Designing a minibinder for a Streptomyces anti-sigma factor antagonist

The binder covers a mostly helical surface of a Streptomyces anti-sigma factor antagonist, where leucines and small residues lie among arginines and histidines.

Target sequence: MKDPELSPQATDPLAGPSVDPPVRVFDGPDAVRVFGDLDIDSAQPLYSALREALDRSADGLLLDLRGVDFCDCSGLGALLRIRHRALAQGKFIRVRGARPQVDRLLTATHTWPLFSAAGHTHRRPGHRPLPDLRRSA

Starting binder, 69 residues: SELAEFIEEVVYFPEAKDEGLGYSREELEEMAKELLEKLKEIMEKIKNDSFLFRAFSSYHIELMEFLNN

Predicted structure:
């Protein structure tokens, strides 16, 4: 069984020695476990770590979010961003578990279906980012 | 849903900014301003739901930090 301290992905050369990363990602045999708050400070380190795990995975990632006490829409955006990349590779992203605050956010934003089953929700895989964001209005 | 569609649009901004797709600073500012307009409409609709309002405020901070820096 792997030590949860293995392979933290966020190293901040500007923070000086011994600064803990804002989020920790552990790529295990059954699931990728995430620890820390998912917010504006952790969104990019989270995405970078999940991208590395996704690139190593043949089929996709099963995310275990039970180590996450708090997620706001910046954190949710990072999860959707990795899902967007995964779909472009023909891979899945699913969420195995969530604590109450994260569950409430995904429920209230109607984004749970994007993470609970493959390929059955409204999605736009393979589209390039567009400067005109009015297409959804 | 309108919330889910907006959140999926927000994904495109960090992709455009961070992934070397060739957007100019001016184009990224235009994207950020358009997202802010949509965000203001959404936050008005959810203003009585303090949980959602607080959660969406992180996008407001993120976009304003980009435009002010």
């Amino acid at each position: 069984m792997k030590d949860p301290e293995l392979s933290p992905q966020a190293t901040d050369p500007l923070a000086g020695p011994s600064v803990d990363p804002p989020v920790r990602v552990f790529d295990g045999p059954d699931a990728v476990r995430v620890f820390g708050d998912l917010d504006i400070d952790s969104a990019q380190p989270l995405y970078s770590a999940l991208r590395e795990a996704l690139d190593r995975s043949a089929d996709g990632l099963l995310l275990d979010l039970r180590g996450v006490d708090f997620c706001d829409c910046s954190g949710l955006g990072a999860l959707l961003r990795i899902r967007h990349r995964a779909l472009a590779q023909g891979k899945f992203i699913r969420v195995r578990g969530a604590r109450p605050q994260v569950d409430r956010l995904l429920t209230a934003t109607h984004t749970w279906p994007l993470f609970s089953a493959a390929g059955h929700t409204h999605r736009r895989p393979g589209h390039r980012p567009l400067p005109d964001l009015r297409r959804s209005a | 849903s309108e919330l889910a569609e907006f959140i999926e649009e927000v994904v495109y901004f960090p992709e455009a900014k961070d992934e070397g797709l060739g957007y100019s600073r001016e184009e990224l500012e235009e994207m950020a301003k358009e997202l802010l307009e949509k965000l203001k409409e959404i936050m008005e609709k959810i203003k009585n739901d303090s949980f959602l309002f607080r959660a969406f405020s992180s996008y407001h901070i993120e976009l304003m930090e980009f435009l002010n820096n």

Binder helix 1 lies against target L76, L80, R81 and T109, while helix 3 meets target D72 to S74 and Q101 to T109. All structures and binding changes here are computed, not measured. Each candidate is built from the reference, the best design so far, and compared with it.

1. Q: Could L21Y/K38E/Y59L cost the binder some of its grip? A: Yes, the predicted grip loosens greatly. In helix 3, L59 still touches target C73 but lacks tyrosine's hydrogen bond to its backbone. Loop residue Y21 reaches target H84, yet the binder shifts and its V11 leaves target L80 and R81. Position 38 makes no lasting contact either way.

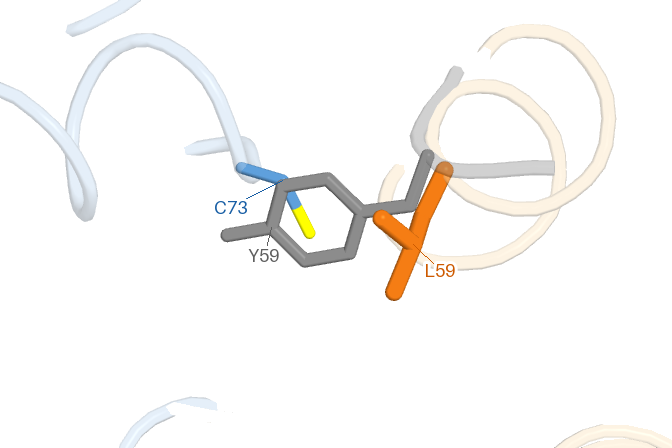
Y59L beside target C73, with the old side chain gray, the new one orange and the target blue. In every panel, a dashed line is a polar contact in that particular model; the discussion ignores those that don't recur across predictions.

2. Q: How does E15Y/E19D/K38I compare with the reference in affinity? A: It is predicted to fall far short. In the reference, E15 hydrogen-bonds to target H84 and E19 forms a salt bridge with target R81. A bulky ring and a shorter acid might disturb these links, but the candidate cannot be placed reliably.

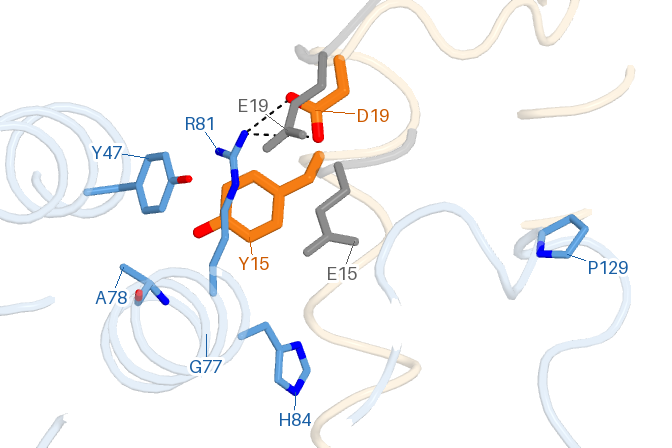
E15Y and E19D with target Y47, R81 and H84.

3. Q: Which binds more tightly, E8F/V11L/Y12I or the reference? A: The reference, by a wide predicted margin. F8 keeps the contact with target L114, but L11 loses target R81, and I12 gives up tyrosine's hold on target H84 and P129. The binder moves, suggesting that this reshaped face of helix 1 fits poorly.

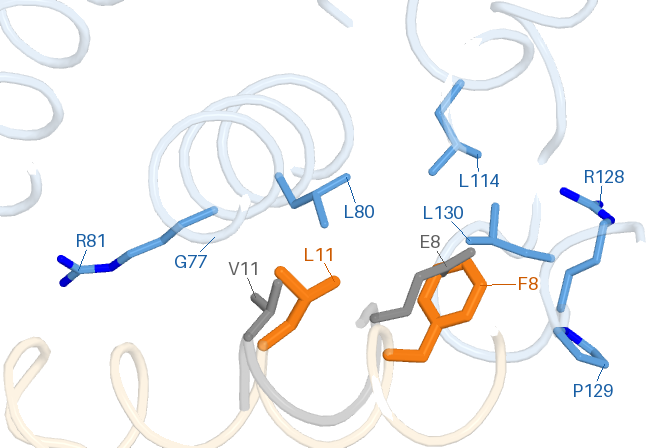
V11L and E8F with target L80, R81 and L114.

4. Q: How does L3G/E9Y/L35Y stack up against the reference? A: Far behind in predicted binding, with no dependable placement. Of these positions, only L3 originally touches the target, at T109. Glycine removes that side chain and may fray helix 1, though the new tyrosines could also matter.

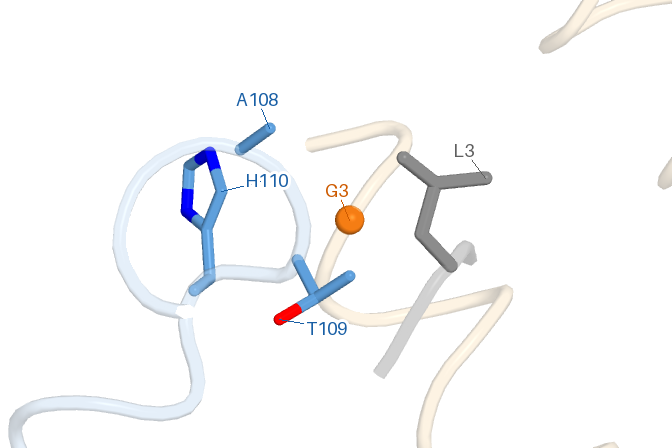
L3G with target A108, T109 and H110.

5. Q: Is A4L/L35F/F51S worth making? A: Probably not; binding is predicted to fall sharply. In helix 3, F51 spans target Q101, R104 and L105, whereas the small serine reaches only R104. The binder shifts, and its S58 loses hydrogen bonding to target S74. L4 only grazes the target and F35 stays clear, making the missing ring a plausible cause.

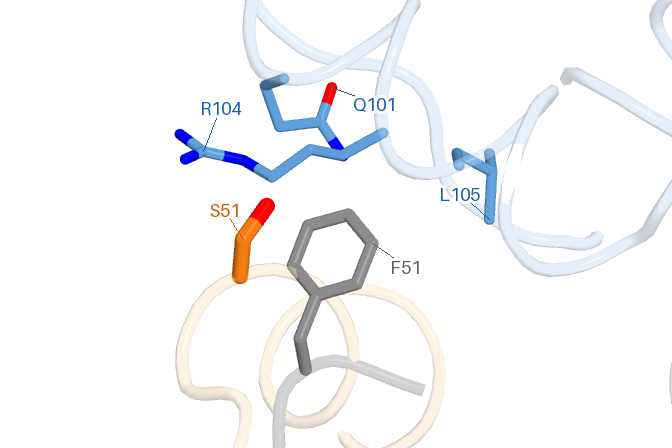
F51S with target Q101, R104 and L105.

6. Q: Could Y12I/Y23M/L52H weaken the binder's hold? A: Yes, the modelled hold is much weaker. The substitutions replace Y12, which rests on target H84 and P129, and L52, a nonpolar partner for target A108. Y23 only brushes target P131. Where the new side chains settle is uncertain.

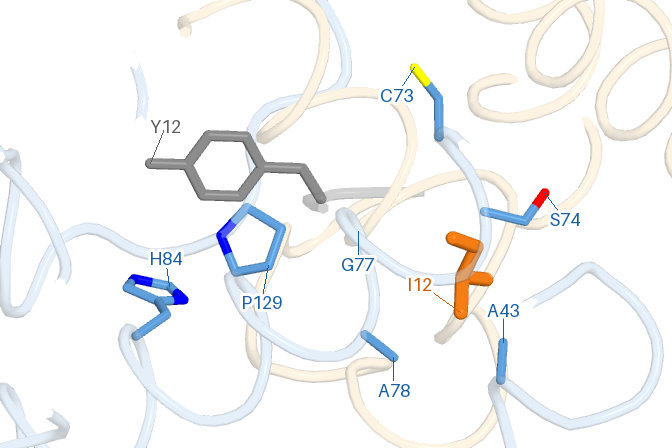
Y12I with target residues including H84 and P129.

7. Q: Can you say how K38E/F51L/L63F compares with the reference? A: Its computed affinity falls well short. Only position 51 starts at the interface, and leucine may cover target Q101, R104 and L105 less well than a flat ring. No trustworthy complex emerges to check this.

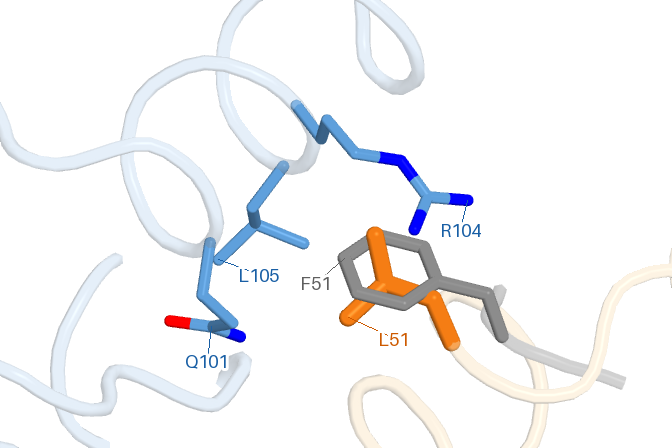
F51L with target Q101, R104 and L105.

8. Q: Between E19F/Y23L/E65L and the reference, which holds tighter? A: The reference is expected to, by far. Phenylalanine cannot reproduce E19's salt bridge to target R81, while Y23 and E65 merely skim target P131 and I40, respectively. The lost charge may matter, but this candidate's position is unresolved.

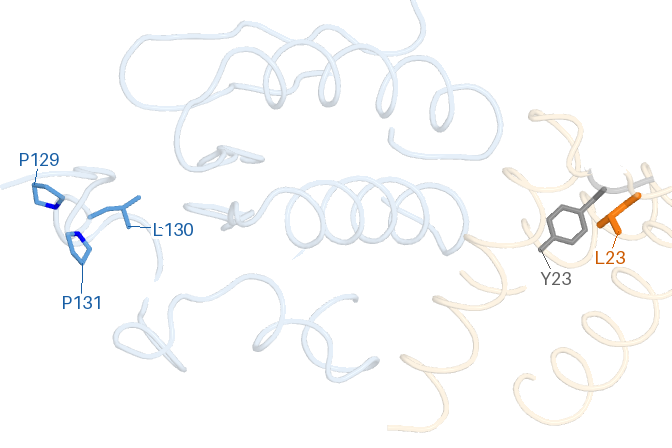
Y23L with target P129, L130 and P131.

9. Q: Where does E19R/M31W/E34I stand against the reference? A: Behind it in predicted binding. W31 gives helix 2 new contacts with target P131 and L133, and I34 makes none. Reversing the charge at binder position 19 removes the salt bridge to target R81, which may outweigh the added packing.

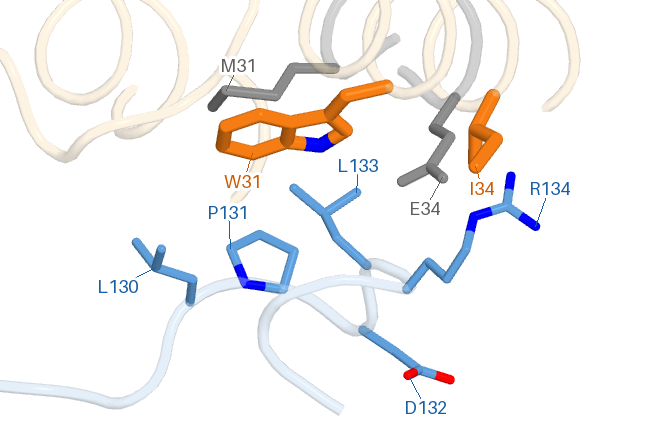
M31W and E34I with target P131, L133 and their neighbors.

10. Q: Would I7A/A55V/E62I pay off? A: Probably not; a large drop in binding is predicted. Alanine shortens the side chain lying against target L76, L80 and T109. Valine adds bulk where the binder's backbone bonds to target C73, and isoleucine cannot make E62's hydrogen bond to target S74. Without a reliable arrangement, all remain suspects.

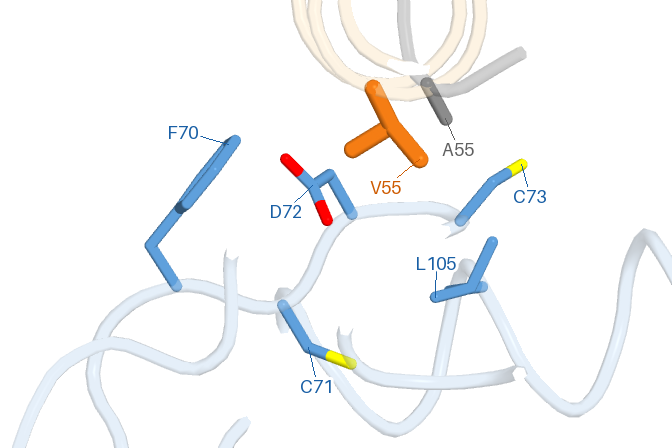
A55V with target F70, D72, C73 and L105.

11. Q: Might K38F/F51M/E65K loosen the grip? A: Yes, the computed grip slackens considerably. Flexible methionine replaces the ring facing target Q101, R104 and L105, whereas K38 and E65 have little or no contact to lose. That suggests position 51, although the complex is too uncertain to confirm it.

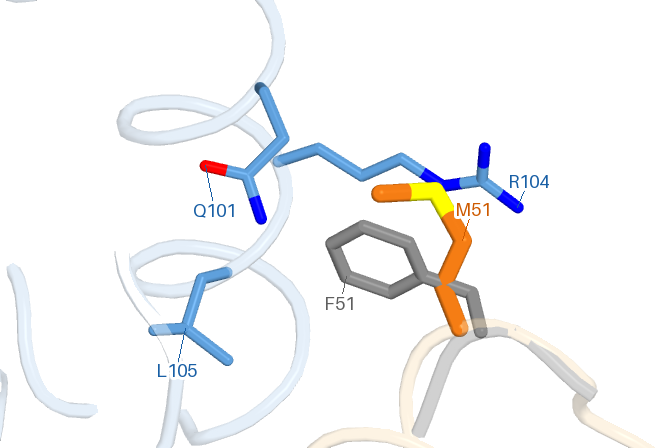
F51M with target Q101, R104 and L105.

12. Q: How does the affinity of E15M/L21Y/Y59L compare? A: It is predicted to far outperform the reference, and this candidate takes its place. M15 trades glutamate's hydrogen bond to target H84 for packing across target R81, H84 and L133, which may suit its flexible, nonpolar chain. Y21 gains target L133, V11 gains target G77, and L59 touches target C73 without the former hydrogen bond. Candidate 1 also carries L21Y/Y59L, so the contrast comes from adding E15M, keeping K38, or both.

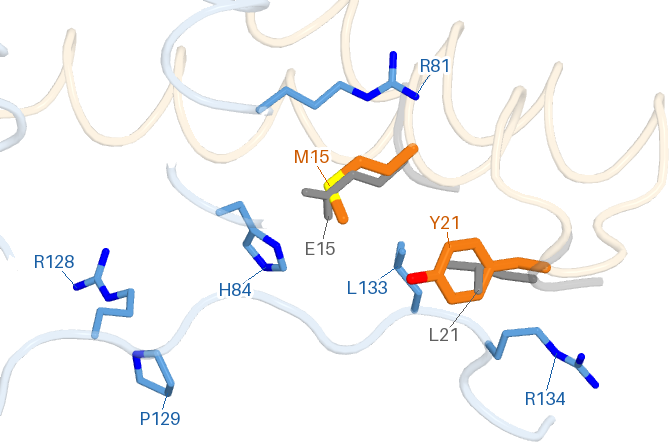
E15M and L21Y with target R81, H84 and L133.

13. Q: Set F6M/K38E/F51M beside the reference: which binds better? A: The reference, by a large computed margin. M51 keeps target Q101 and R104 but exchanges L105 for P100. Binder positions 6 and 38 stay off the interface, yet the binder shifts, and helix 1 loses contacts with target L76, T109 and H110 while gaining others. No single substitution can be blamed.

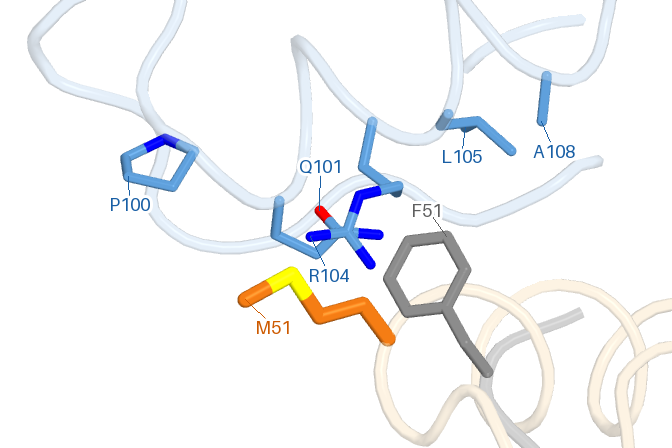
F51M with target P100, Q101, R104 and L105.

14. Q: How does E19R/L52V/E62R measure up? A: Far behind in modelled binding. R19 touches target L130 but forfeits the salt bridge to target R81 and a hydrogen bond to target Y47. The shorter V52 scarcely reaches target A108, and R62 stays on target I40 without bonding to S74. The acids appear to suit these polar partners better.

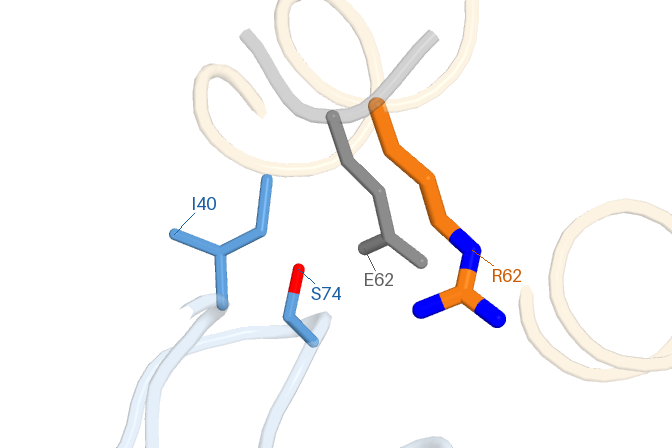
E62R with target I40 and S74.

15. Q: Is A4L/I7L/P14T worth a try? A: Probably, yes; a gain in binding is predicted, and this becomes the reference. L4 reaches target L114, which alanine does not, and L7 adds target C73 to L76, L80 and T109. T14 touches target R81 as proline does, and may ease strain in helix 1. Fuller packing plausibly outweighs lost contacts with target L130, P131 and L133, though each substitution's share is unknown.

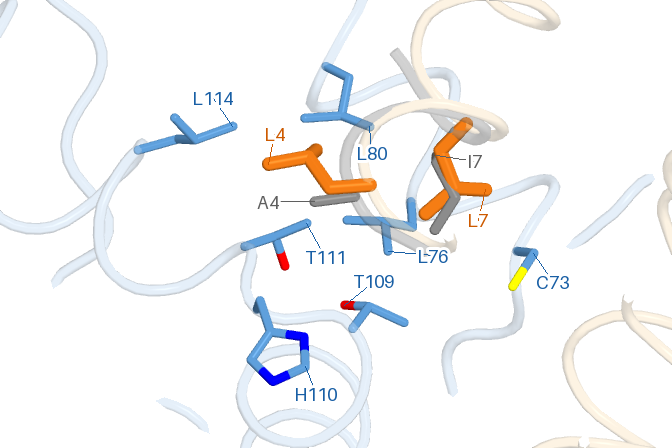
I7L and A4L with target C73, L76, L80, T109 and L114.

16. Q: Could A55I/L59F/E62N cost some grip? A: Yes, a great deal is predicted to go. I55 touches target F70, D72, C73 and L105 but loses alanine's backbone hydrogen bond to C73. F59 and N62 preserve their positions' contacts, while binder S58 loses its packing against target D72 and its bond to the S74 backbone. The added bulk may wedge helix 3 away.

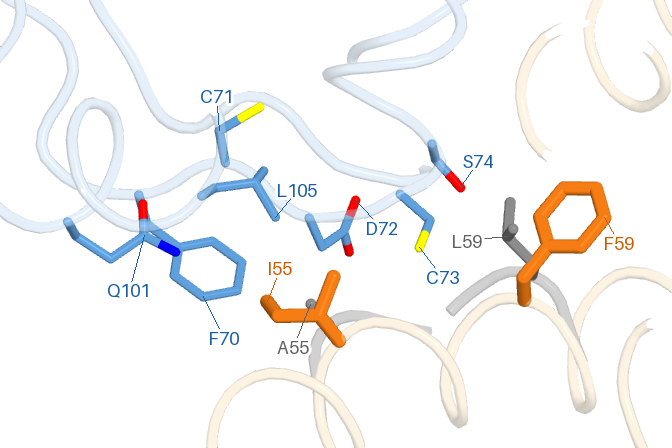
A55I and L59F with target F70, D72, C73 and L105.

The best design is candidate 15, which carries A4L/I7L/P14T/E15M/L21Y/Y59L. Its interface is modelled with confidence, and its predicted binding is far better than the starting binder's.

Final sequence: SELLEFLEEVVYFTMAKDEGYGYSREELEEMAKELLEKLKEIMEKIKNDSFLFRAFSSLHIELMEFLNN

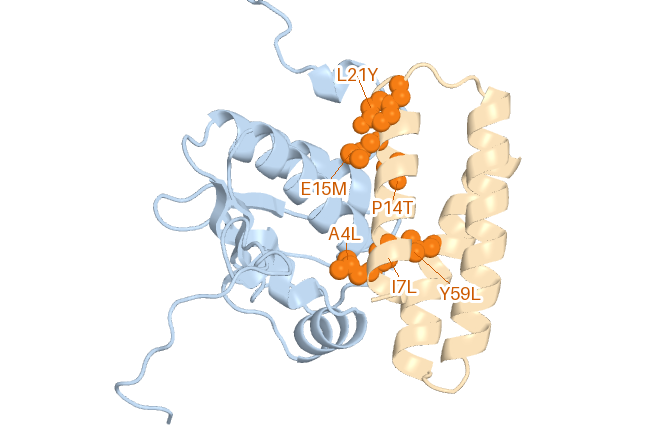
The final complex, with the target pale blue, the binder pale orange and the substituted side chains as orange spheres.

What does this target want from a binder? Along helix 1, the predictions favor nonpolar side chains: L4 against target L114, L7 among target C73, L76, L80 and T109, V11 over target G77, L80 and R81, and M15 across target R81 and H84. Beside them, they favor keeping the binder's acids D18 and E19 paired with target R81.

On helix 3, they favor the F51 ring over target Q101, R104 and L105, L52 on target A108, and F56 and L59 around target C73. A small A55 allows backbone bonding to that cysteine, while polar S58 and E62 bond to target S74.

The predictions discourage replacing binder F51 or Y12, shrinking positions 3 or 7, enlarging A55, and removing the acids at 19 or 62. These substitutions all come in groups, so each lesson is an inference. Overall, the predictions favor added packing that preserves the salt bridges to target R81 and the backbone-to-backbone bond with target C73.